The target is a putative Xre family DNA binding protein from Gordonia, possibly a single domain of it. Its site is largely helical, joining the N-terminal segment to residues further along the chain. The binder is an antibody Fv.

Target sequence: MIDYDTREAAFRAEMTADERAESDARTKNIELQGHLAQVTYDARTRAGLTLADLAERIGEPVDFVEDIEDSGVTPTIELLDRIARACGERLTFTFTAA

Starting Fv: VH: EVKLEESGGGLVQPGGSMKLSCVASGFSLGKYLINWVRQSPEKGLEWVAEIGYFGPDIVTYYAESVKGRFTISSDKSKRSVYLQMNNLRAEDTGIYFCSLSTKGSDYWGQGTLVTVSS VL: QAVVTQESALTTSPGETVTLTCRSSTGALGEFSSFNWVQEKPDHLFTGLIGGTTNRLPGVPARFSGSLIGDKAALTITGAQTDDEAIYFCALTAATSNVFGGGTKLTVL

Computed backbone of the complex, before any changes:
């Protein structure tokens, strides 16, 4: 087993304080973007849709759908609802203790 | 649910090349490691290569025994990680596993057999 | 280059407590390093148990625990079960490398 937390700590320790601050600013939403990317990918593939099929159904460019699934953007709740409906699913969400 | 599946193994002659694939899905893409680890009767488990995602920062690391010969790469849109193996040697023979490490988790694929023999 | 050493084999009985150990040739655990534990069952079924030297992974039974005793990492199974019979690998994760031990074959009779 390779331990993620150990490796991340080592990587961050090699950064200067300015480099860490810049990295943190760029990654502010990365965990959310990565989660929504996987949720979108899973919904699309469960529905048997190509990227082009989903893009057409939700009225967005193919490149934009690709950016969502590559964790390049944060979709709005409205857009996530359109994605879910296009895939024959329903958007729900909850808050859980950290 | 997390799914890992390796492919691309087979028989190859010394000096040859081979590309392994790992399809890894069902996890959050922002912060994770994908590793190649190989197992042989002679050497047991041996770490081979890593691609790490620390947000937008991407790093790769290699075991000394494979530096210059192996290249790890990825295609996030295909949820795939690849291991390009060049100039293969008999000692590279083994079962190659991809493993996924996230914060507080560890997953392994089923392995793909690579045999380097004349 | 670090060498990670484990017992080659241990035998225990159902209900007993058994401890597997792991040490590095480089001595005490340095900054940005950890010992980690993975279980192998037939046929090449790997399951991560302990990360960060002491952190039991989600879904791993509570009878498994990781600790650091002096310069050795330890995997303790409190109340061993017959299906705990497996090979247990220790791995040293360092800043840019990972080194596996030879594995300990645990027999539960």
């Amino acid at each position: 087993m390779i331990d993620y937390d150990t490796r991340e700590a080592a990587f961050r320790a090699e950064m200067t304080a300015d480099e860490r601050a810049e990295s943190d600013a760029r990654t502010k939403n990365i965990e959310l973007q990565g989660h929504l990317a996987q949720v979108t990918y899973d919904a699309r593939t469960r529905a048997g849709l190509t990227l082009a099929d989903l893009a057409e159904r939700i009225g967005e460019p193919v490149d934009f759908v690709e950016d969502i699934e590559d964790s390049g953007v944060t979709p709005t709740i409205e857009l996530l609802d359109r994605i879910a409906r296009a895939c024959g699913e329903r958007l729900t969400f909850t808050f859980t203790a950290a | 649910e997390v799914k890992l599946e390796e492919s691309g193994g087979g028989l190859v002659q010394p000096g040859g090349s081979m590309k392994l694939s790992c399809v890894a899905s069902g996890f959050s893409l922002g912060k994770y490691l994908i590793n190649w680890v190989r197992q042989s009767p002679e050497k047991g488990l041996e770490w081979v290569a890593e691609i790490g995602y620390f947000g937008p920062d991407i790093v790769t690391y290699y075991a000394e025994s494979v530096k210059g010969r192996f290249t790890i790469s990825s295609d996030k849109s295909k949820r795939s990680v690849y291991l390009q193996m060049n100039n293969l040697r008999a000692e590279d023979t083994g079962i190659y596993f991809c493993s996924l490490s996230t914060k507080g988790s560890d997953y392994w694929g089923q392995g793909t057999l690579v045999t380097v023999s004349s | 280059q670090a060498v990670v050493t484990q017992e080659s084999a241990l035998t225990t009985s159902p209900g007993e407590t058994v401890t597997l150990t792991c040490r590095s040739s480089t001595g005490a655990l340095g900054e940005f390093s950890s010992f980690n534990w993975v279980q192998e069952k037939p046929d090449h079924l790997f399951t991560g148990l302990i990360g960060g030297t002491t952190n039991r992974l989600p879904g791993v039974p509570a009878r498994f625990s990781g600790s650091l005793i002096g310069d050795k990492a330890a995997l303790t199974i409190t109340g061993a079960q017959t299906d705990d019979e497996a090979i247990y690998f220790c791995a040293l994760t360092a800043a840019t490398s990972n080194v596996f031990g030879g594995g300990t074959k645990l027999t539960v009779l």

Numbering is sequential along each chain. Binder residues are marked HC (heavy chain) or LC (light chain), and unmarked residues belong to the target. All structures and outcomes here come from prediction, with no affinity measured.

Initially, both CDR3 loops gather around M1 to R7, HC CDR2 meets R7, F11 and R26, and the HC framework reaches Q38, Y41 and D70. Each mutant is made from, and compared with, the best design so far, called the incumbent.

## Mutant 1

The first mutant is HC K31→R + Y53→F + F54→Y + G55→F. HC K31 packs on Y4 and forms salt bridges with E8 and E31, while HC F54 lies against Y4, R7, E8 and F11. HC Y53 only grazes Y4, and HC G55 grazes T27 and I30.

All told, this variant is predicted to bind more strongly and becomes the incumbent. HC R31 packs on Y4 and T27 and hydrogen-bonds to S23, HC Y54 keeps Y4, E8 and F11, and HC F53 makes no lasting contact. HC F55 now lies against R26, D67, D70 and G72. That added surface plausibly helps, although no mutation is isolated.

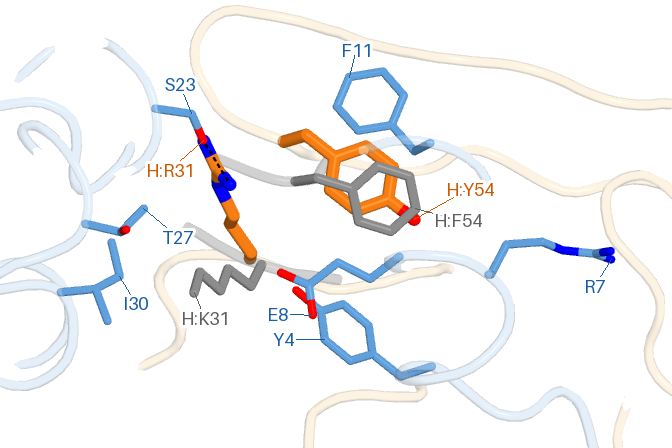
HC F54→Y and K31→R near Y4, E8, F11, S23 and T27, with old side chains gray, new ones orange and target residues blue. In every panel, a dashed line is a polar contact in that particular model; a bond that most other predictions lack is treated as absent in the text.

## Mutant 2

In HC F27→L + Y54→H, the phenylalanine being replaced only brushes Q38, whereas the tyrosine packs on Y4, E8 and F11.

Predicted binding after these mutations is much weaker. HC L27 remains marginal, and HC H54 gains a hydrogen bond to E8 but loses Y4. Nearby, HC F55 leaves D67 and G72. The smaller, more polar ring may fill this site poorly.

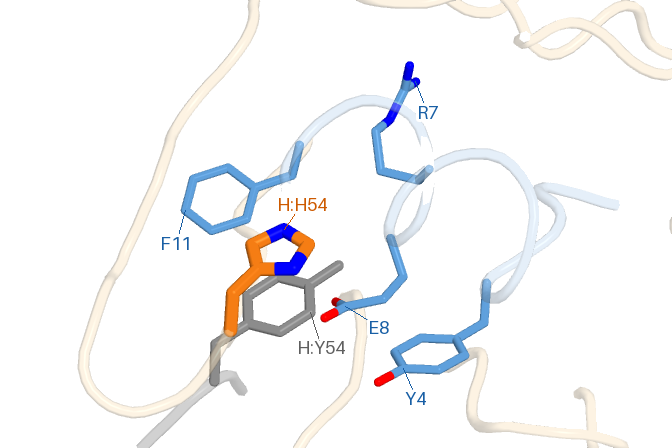
HC Y54→H beside Y4, R7, E8 and F11.

## Mutant 3

HC Y54→F + LC T96→N removes the hydroxyl from the ring against Y4, E8 and F11, and replaces a threonine at the edge of R7.

Following these mutations, the Fv is expected to bind about as tightly as the incumbent, which stays. HC F54 keeps those contacts and adds R7, while LC N96 remains peripheral. The six-membered ring seems to matter more than its hydroxyl.

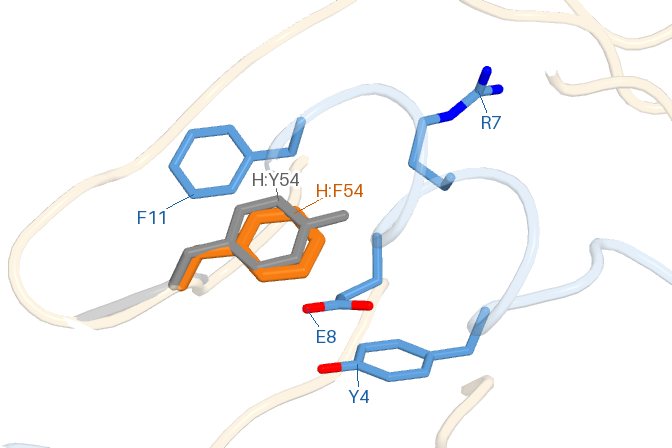
HC Y54→F among Y4, R7, E8 and F11.

## Mutant 4

Next comes HC L29→Y + V59→K + LC S34→D + T93→G. The HC L29 backbone hydrogen-bonds to S71, and HC V59 packs on F11. LC S34 hydrogen-bonds to T6, on which LC T93 packs.

Modelled binding holds roughly steady, so the incumbent remains. LC D34 keeps T6 and adds I2 and the D3 backbone, and HC K59 still meets F11. HC Y29 and LC G93 hardly reach the target. Gains and losses may cancel.

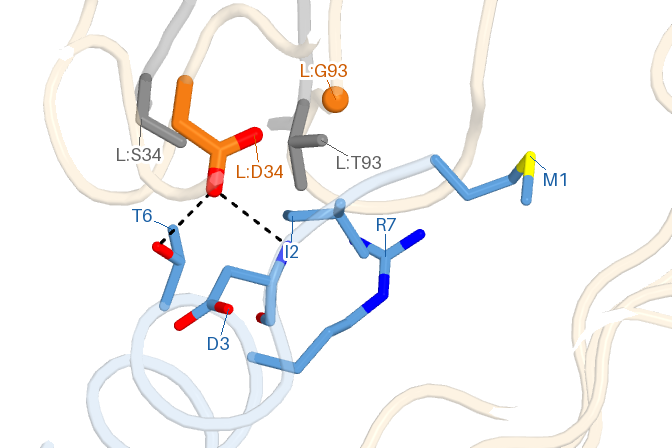
LC S34→D and T93→G near I2, D3 and T6.

## Mutant 5

HC R31→K + LC L29→V replaces the arginine touching Y4, S23 and T27, along with a leucine that has no stable target contact.

Predicted binding goes down. HC K31 keeps Y4 and T27 and forms a salt bridge with E8, but the S23 hydrogen bond disappears. LC V29 stays clear of the target, which points to the HC change. Charge alone seems insufficient, perhaps because arginine offers hydrogen bonds in more directions than lysine.

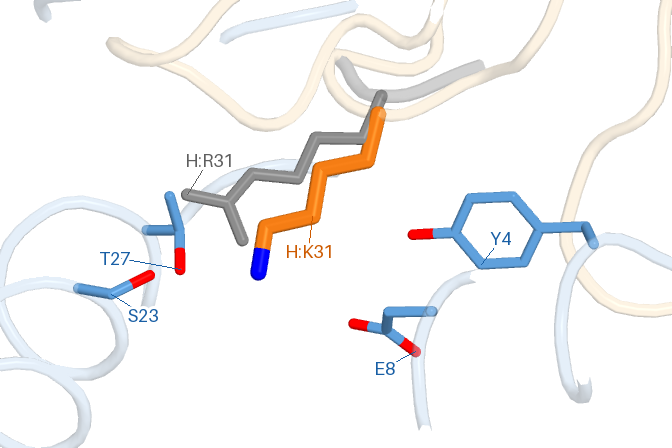
HC R31→K with Y4, E8, S23 and T27.

## Mutant 6

HC L29→F + F55→G alters the residue whose backbone bonds to S71 and removes the ring lying on R26, D67, D70 and G72.

Overall, this variant is computed to bind far more weakly. HC F29 has no persistent contact, HC G55 only skims T27 and I30, and the salt bridge from HC K76 to D70 is lost. Since mutant 4 tolerates an aromatic residue at HC 29, the missing ring at HC 55 is the likelier cause.

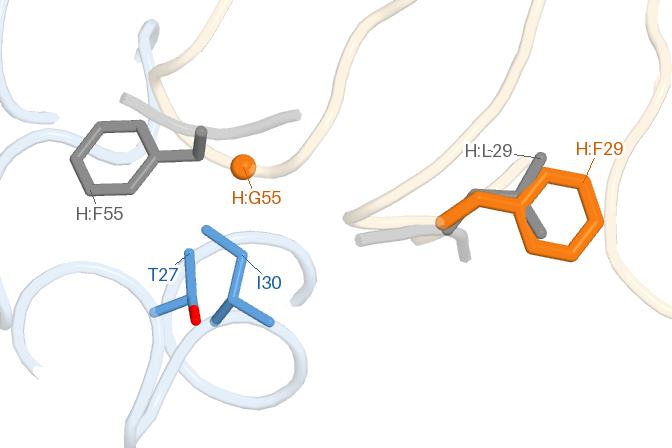
HC F55→G and L29→F near T27 and I30, with the old binder laid onto the new pose.

## Mutant 7

In HC G30→I + E50→W, the glycine lies just within reach of I30, G34, D70 and S71. The glutamate packs on R7 and forms a salt bridge with it.

Binding after these mutations is predicted to be far weaker. The complex cannot be modelled reliably, so contacts offer no explanation. Both mutations add bulk and one removes the charge partner of R7, so either could be responsible.

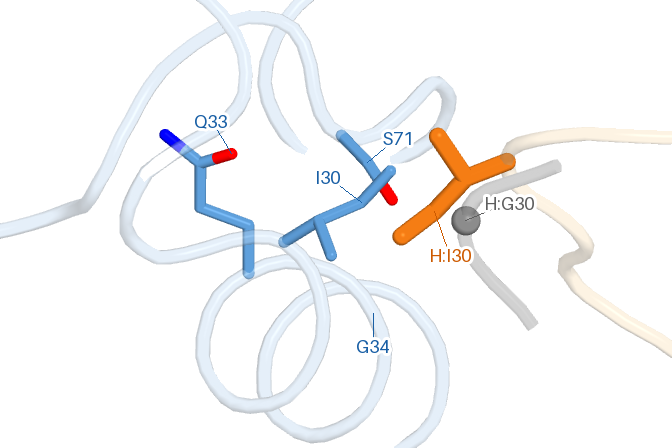
HC G30→I with I30, Q33, G34 and S71.

## Mutant 8

HC S28→F + D57→M replaces a serine on the fringe of G34, H35 and Q38, and an aspartate packed on F11.

With these mutations, the Fv is expected to bind more tightly, and it becomes the incumbent. HC M57 packs on M15, while HC F28 finds no consistent partner. A flexible nonpolar side chain probably suits the surface around F11 and M15 better than a carboxylate, though HC F28 could contribute indirectly.

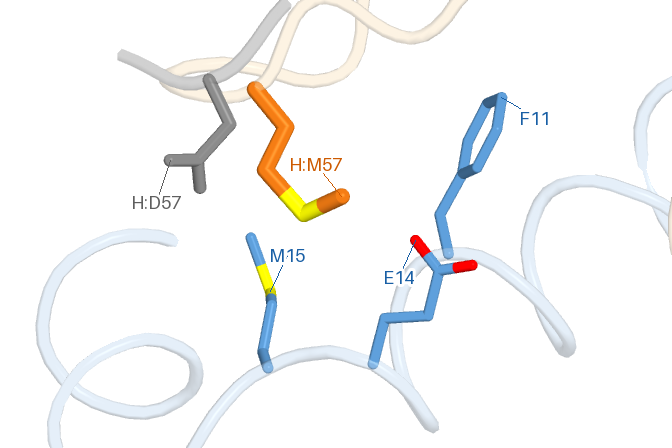
HC D57→M near F11, E14 and M15.

## Mutant 9

In HC L33→F + LC N98→D, the leucine packs on Y4, R7 and F11. The asparagine packs on I2 and hydrogen-bonds to R7.

Modelled binding improves, and both mutations are carried forward. HC F33 rests against Y4 and R7, and LC D98 hydrogen-bonds to the backbone of M1 and I2. An aromatic ring may pack well between tyrosine and arginine, and a carboxylate may suit the backbone amides at the N-terminus. Their contributions cannot be separated.

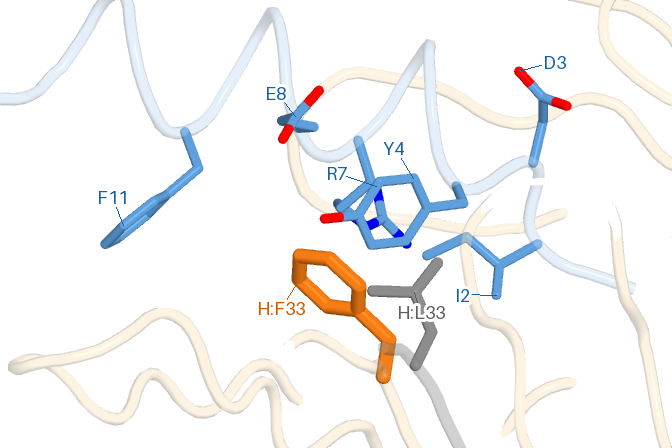
HC L33→F among I2, Y4, R7 and F11.

## Mutant 10

This mutant is HC R31→I + LC S97→Y. The arginine now packs on Y4, pairs with E8 and hydrogen-bonds to S23 and T27, although it lies near the like charge of R12. The serine's backbone bonds to R7.

Predicted binding falls sharply. HC I31 retains only Y4, and LC Y97 scarcely meets R7. Isoleucine cannot make the arginine's polar contacts, a likely cost consistent with mutant 5, but the lost LC bond may also count.

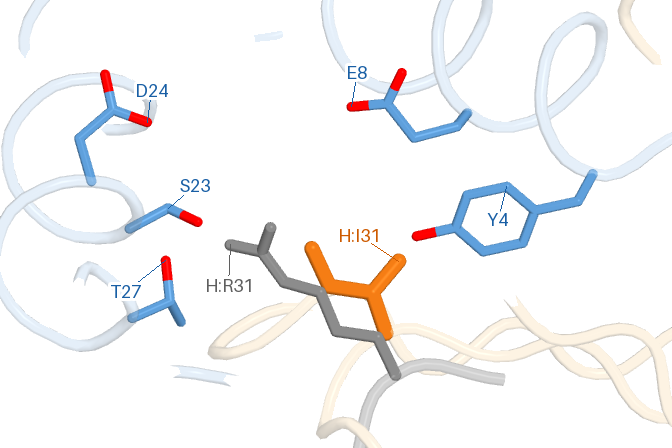
HC R31→I near Y4, E8, S23 and T27.

## Mutant 11

HC F27→D + LC N36→S replaces a ring now packed on G34, H35 and Q38, and an asparagine that packs on M1 and bonds to its backbone.

Taken together, the mutations are predicted to strengthen binding, making this the incumbent. HC D27 hydrogen-bonds to H35 and still packs on H35 and Q38, and HC R79 regains a bond to the E69 backbone. LC S36 makes only glancing contact with M1 and D3. The polar H35 and Q38 surface may prefer a hydrogen-bonding partner, though the LC change could also help.

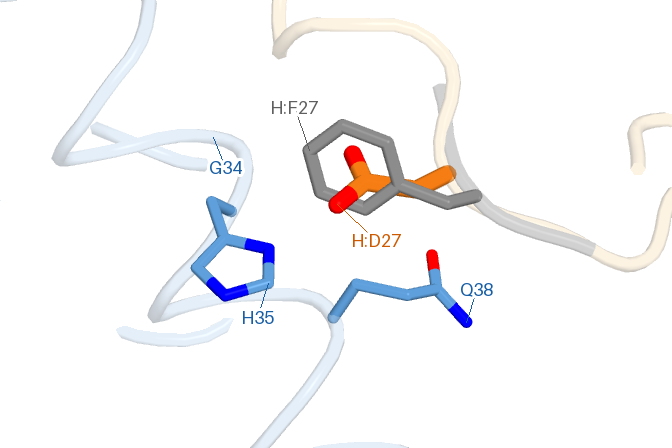
HC F27→D beside G34, H35 and Q38.

## Mutant 12

The mutations are HC G30→I + F33→Y + S101→G + LC F32→M. HC G30 skirts G34 and S71, HC F33 packs on I2, Y4 and R7, and HC S101 bonds to the I2 backbone. LC F32 covers A9, A10 and A13.

Computed binding after these changes is much weaker. HC I30 presses on target I30, G34 and S71, and the bond from HC D27 to H35 disappears. HC Y33 bonds to the I2 and Y4 backbone but leaves R7, HC G101 loses I2, and LC M32 loses A13. Crowding at HC 30 is one of several possible causes.

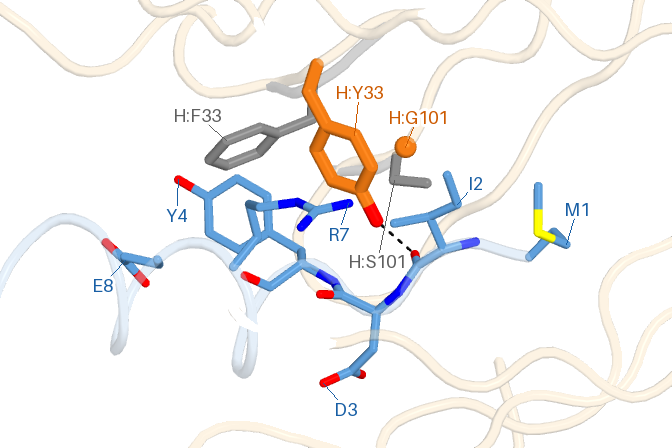
HC F33→Y and S101→G near I2, Y4 and R7.

## Mutant 13

HC S101→K + LC S97→G replaces two serines, the first bonded to the I2 backbone and the second, through its own backbone, to R7.

Following these mutations, the Fv is expected to bind less tightly. HC K101 packs on M1 and I2 without the hydrogen bond, and LC G97 retains only slight contact with R7. The added packing apparently fails to repay the lost bonds.

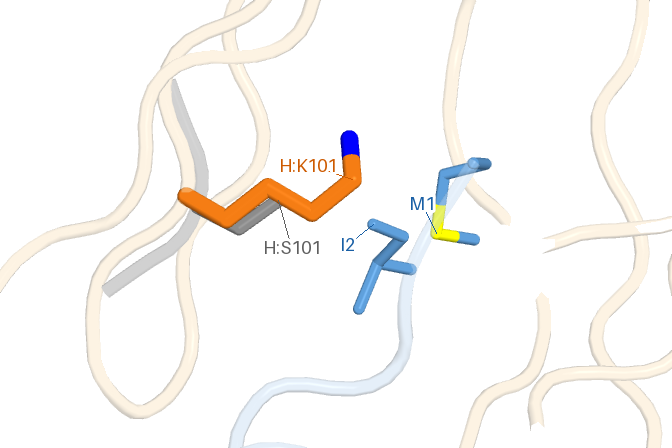
HC S101→K beside M1 and I2.

## Mutant 14

In HC G30→N + M57→D, the glycine sits lightly against G34 and S71, while the methionine now spans F11, M15 and E19.

Modelled binding deteriorates greatly. HC N30 packs on I30 and hydrogen-bonds to S71, yet HC D27 again loses its H35 bond. HC D57 keeps only F11. Lost nonpolar packing would agree with mutant 8, and a side chain at HC 30 may also disturb its loop.

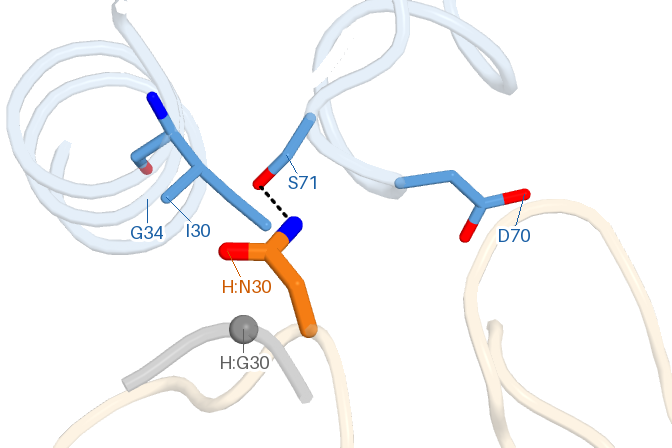
HC G30→N with I30, G34, D70 and S71.

## Mutant 15

HC G30→T + F55→W changes the same glycine near G34 and S71. The phenylalanine packs on R26, T27, D67, D70 and G72, and its backbone bonds to S23.

Predicted binding drops steeply. HC T30 packs on I30 and S71, and the H35 bond is lost once more. HC W55 gives up T27 and D67 despite its larger ring. Every mutant with a side chain at HC 30 fares much worse, suggesting a tight space, although each carries other mutations too.

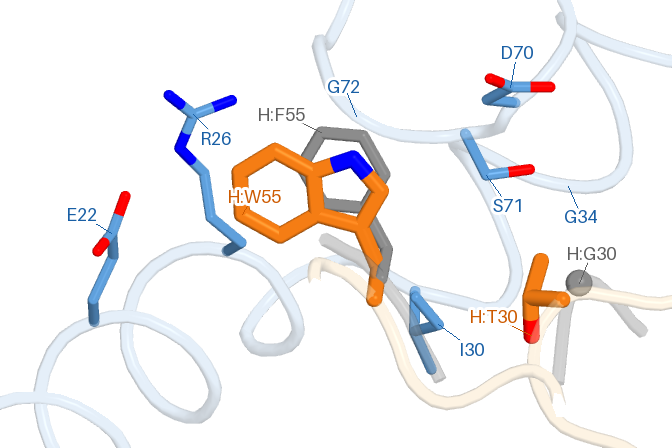
HC F55→W and G30→T near R26, I30, D70, S71 and G72.

## The resulting design and its interface

The best design is mutant 11, which also carries the mutations of mutants 1, 8 and 9. Its interface is modelled with confidence, and it is predicted to bind far more strongly than the starting Fv.

Final Fv: VH: EVKLEESGGGLVQPGGSMKLSCVASGDFLGRYFINWVRQSPEKGLEWVAEIGFYFPMIVTYYAESVKGRFTISSDKSKRSVYLQMNNLRAEDTGIYFCSLSTKGSDYWGQGTLVTVSS VL: QAVVTQESALTTSPGETVTLTCRSSTGALGEFSSFSWVQEKPDHLFTGLIGGTTNRLPGVPARFSGSLIGDKAALTITGAQTDDEAIYFCALTAATSDVFGGGTKLTVL

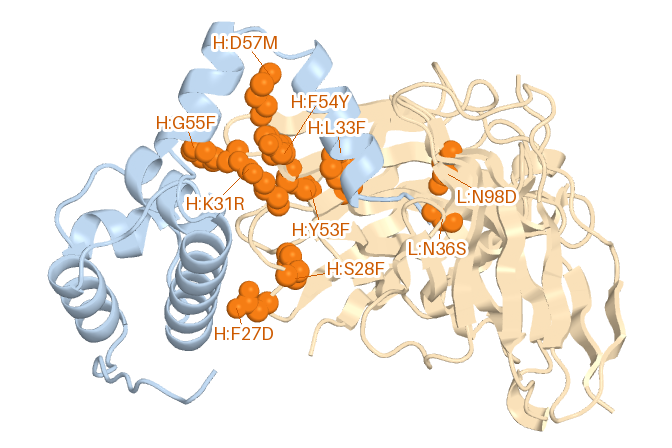
The whole final complex, with the target pale blue, the binder pale orange and side chains that differ from the start as orange spheres.

The predictions favor a close grip on the target's N-terminal segment. HC S101 bonds to the I2 backbone beside LC D98, while R7 is held by HC E50 and the LC CDR3 backbone. Phenylalanine at HC 33 packs on Y4 and R7, and arginine at HC 31 links E8 to S23 and T27.

In HC CDR2, they favor tyrosine or phenylalanine at position 54 against E8 and F11, phenylalanine at 55 between R26 and D70, and methionine at 57 on F11 and M15. Aspartate at HC 27 suits H35, and the framework residues HC K76 and R79 supply polar contacts to D70 and Q38.

The predictions disfavor any tested replacement of HC G30, HC R31, HC F55, HC S101 or LC S97, as well as histidine at HC 54 and aspartate at HC 57. Because every mutant combines mutations, these preferences remain inferences about the individual positions.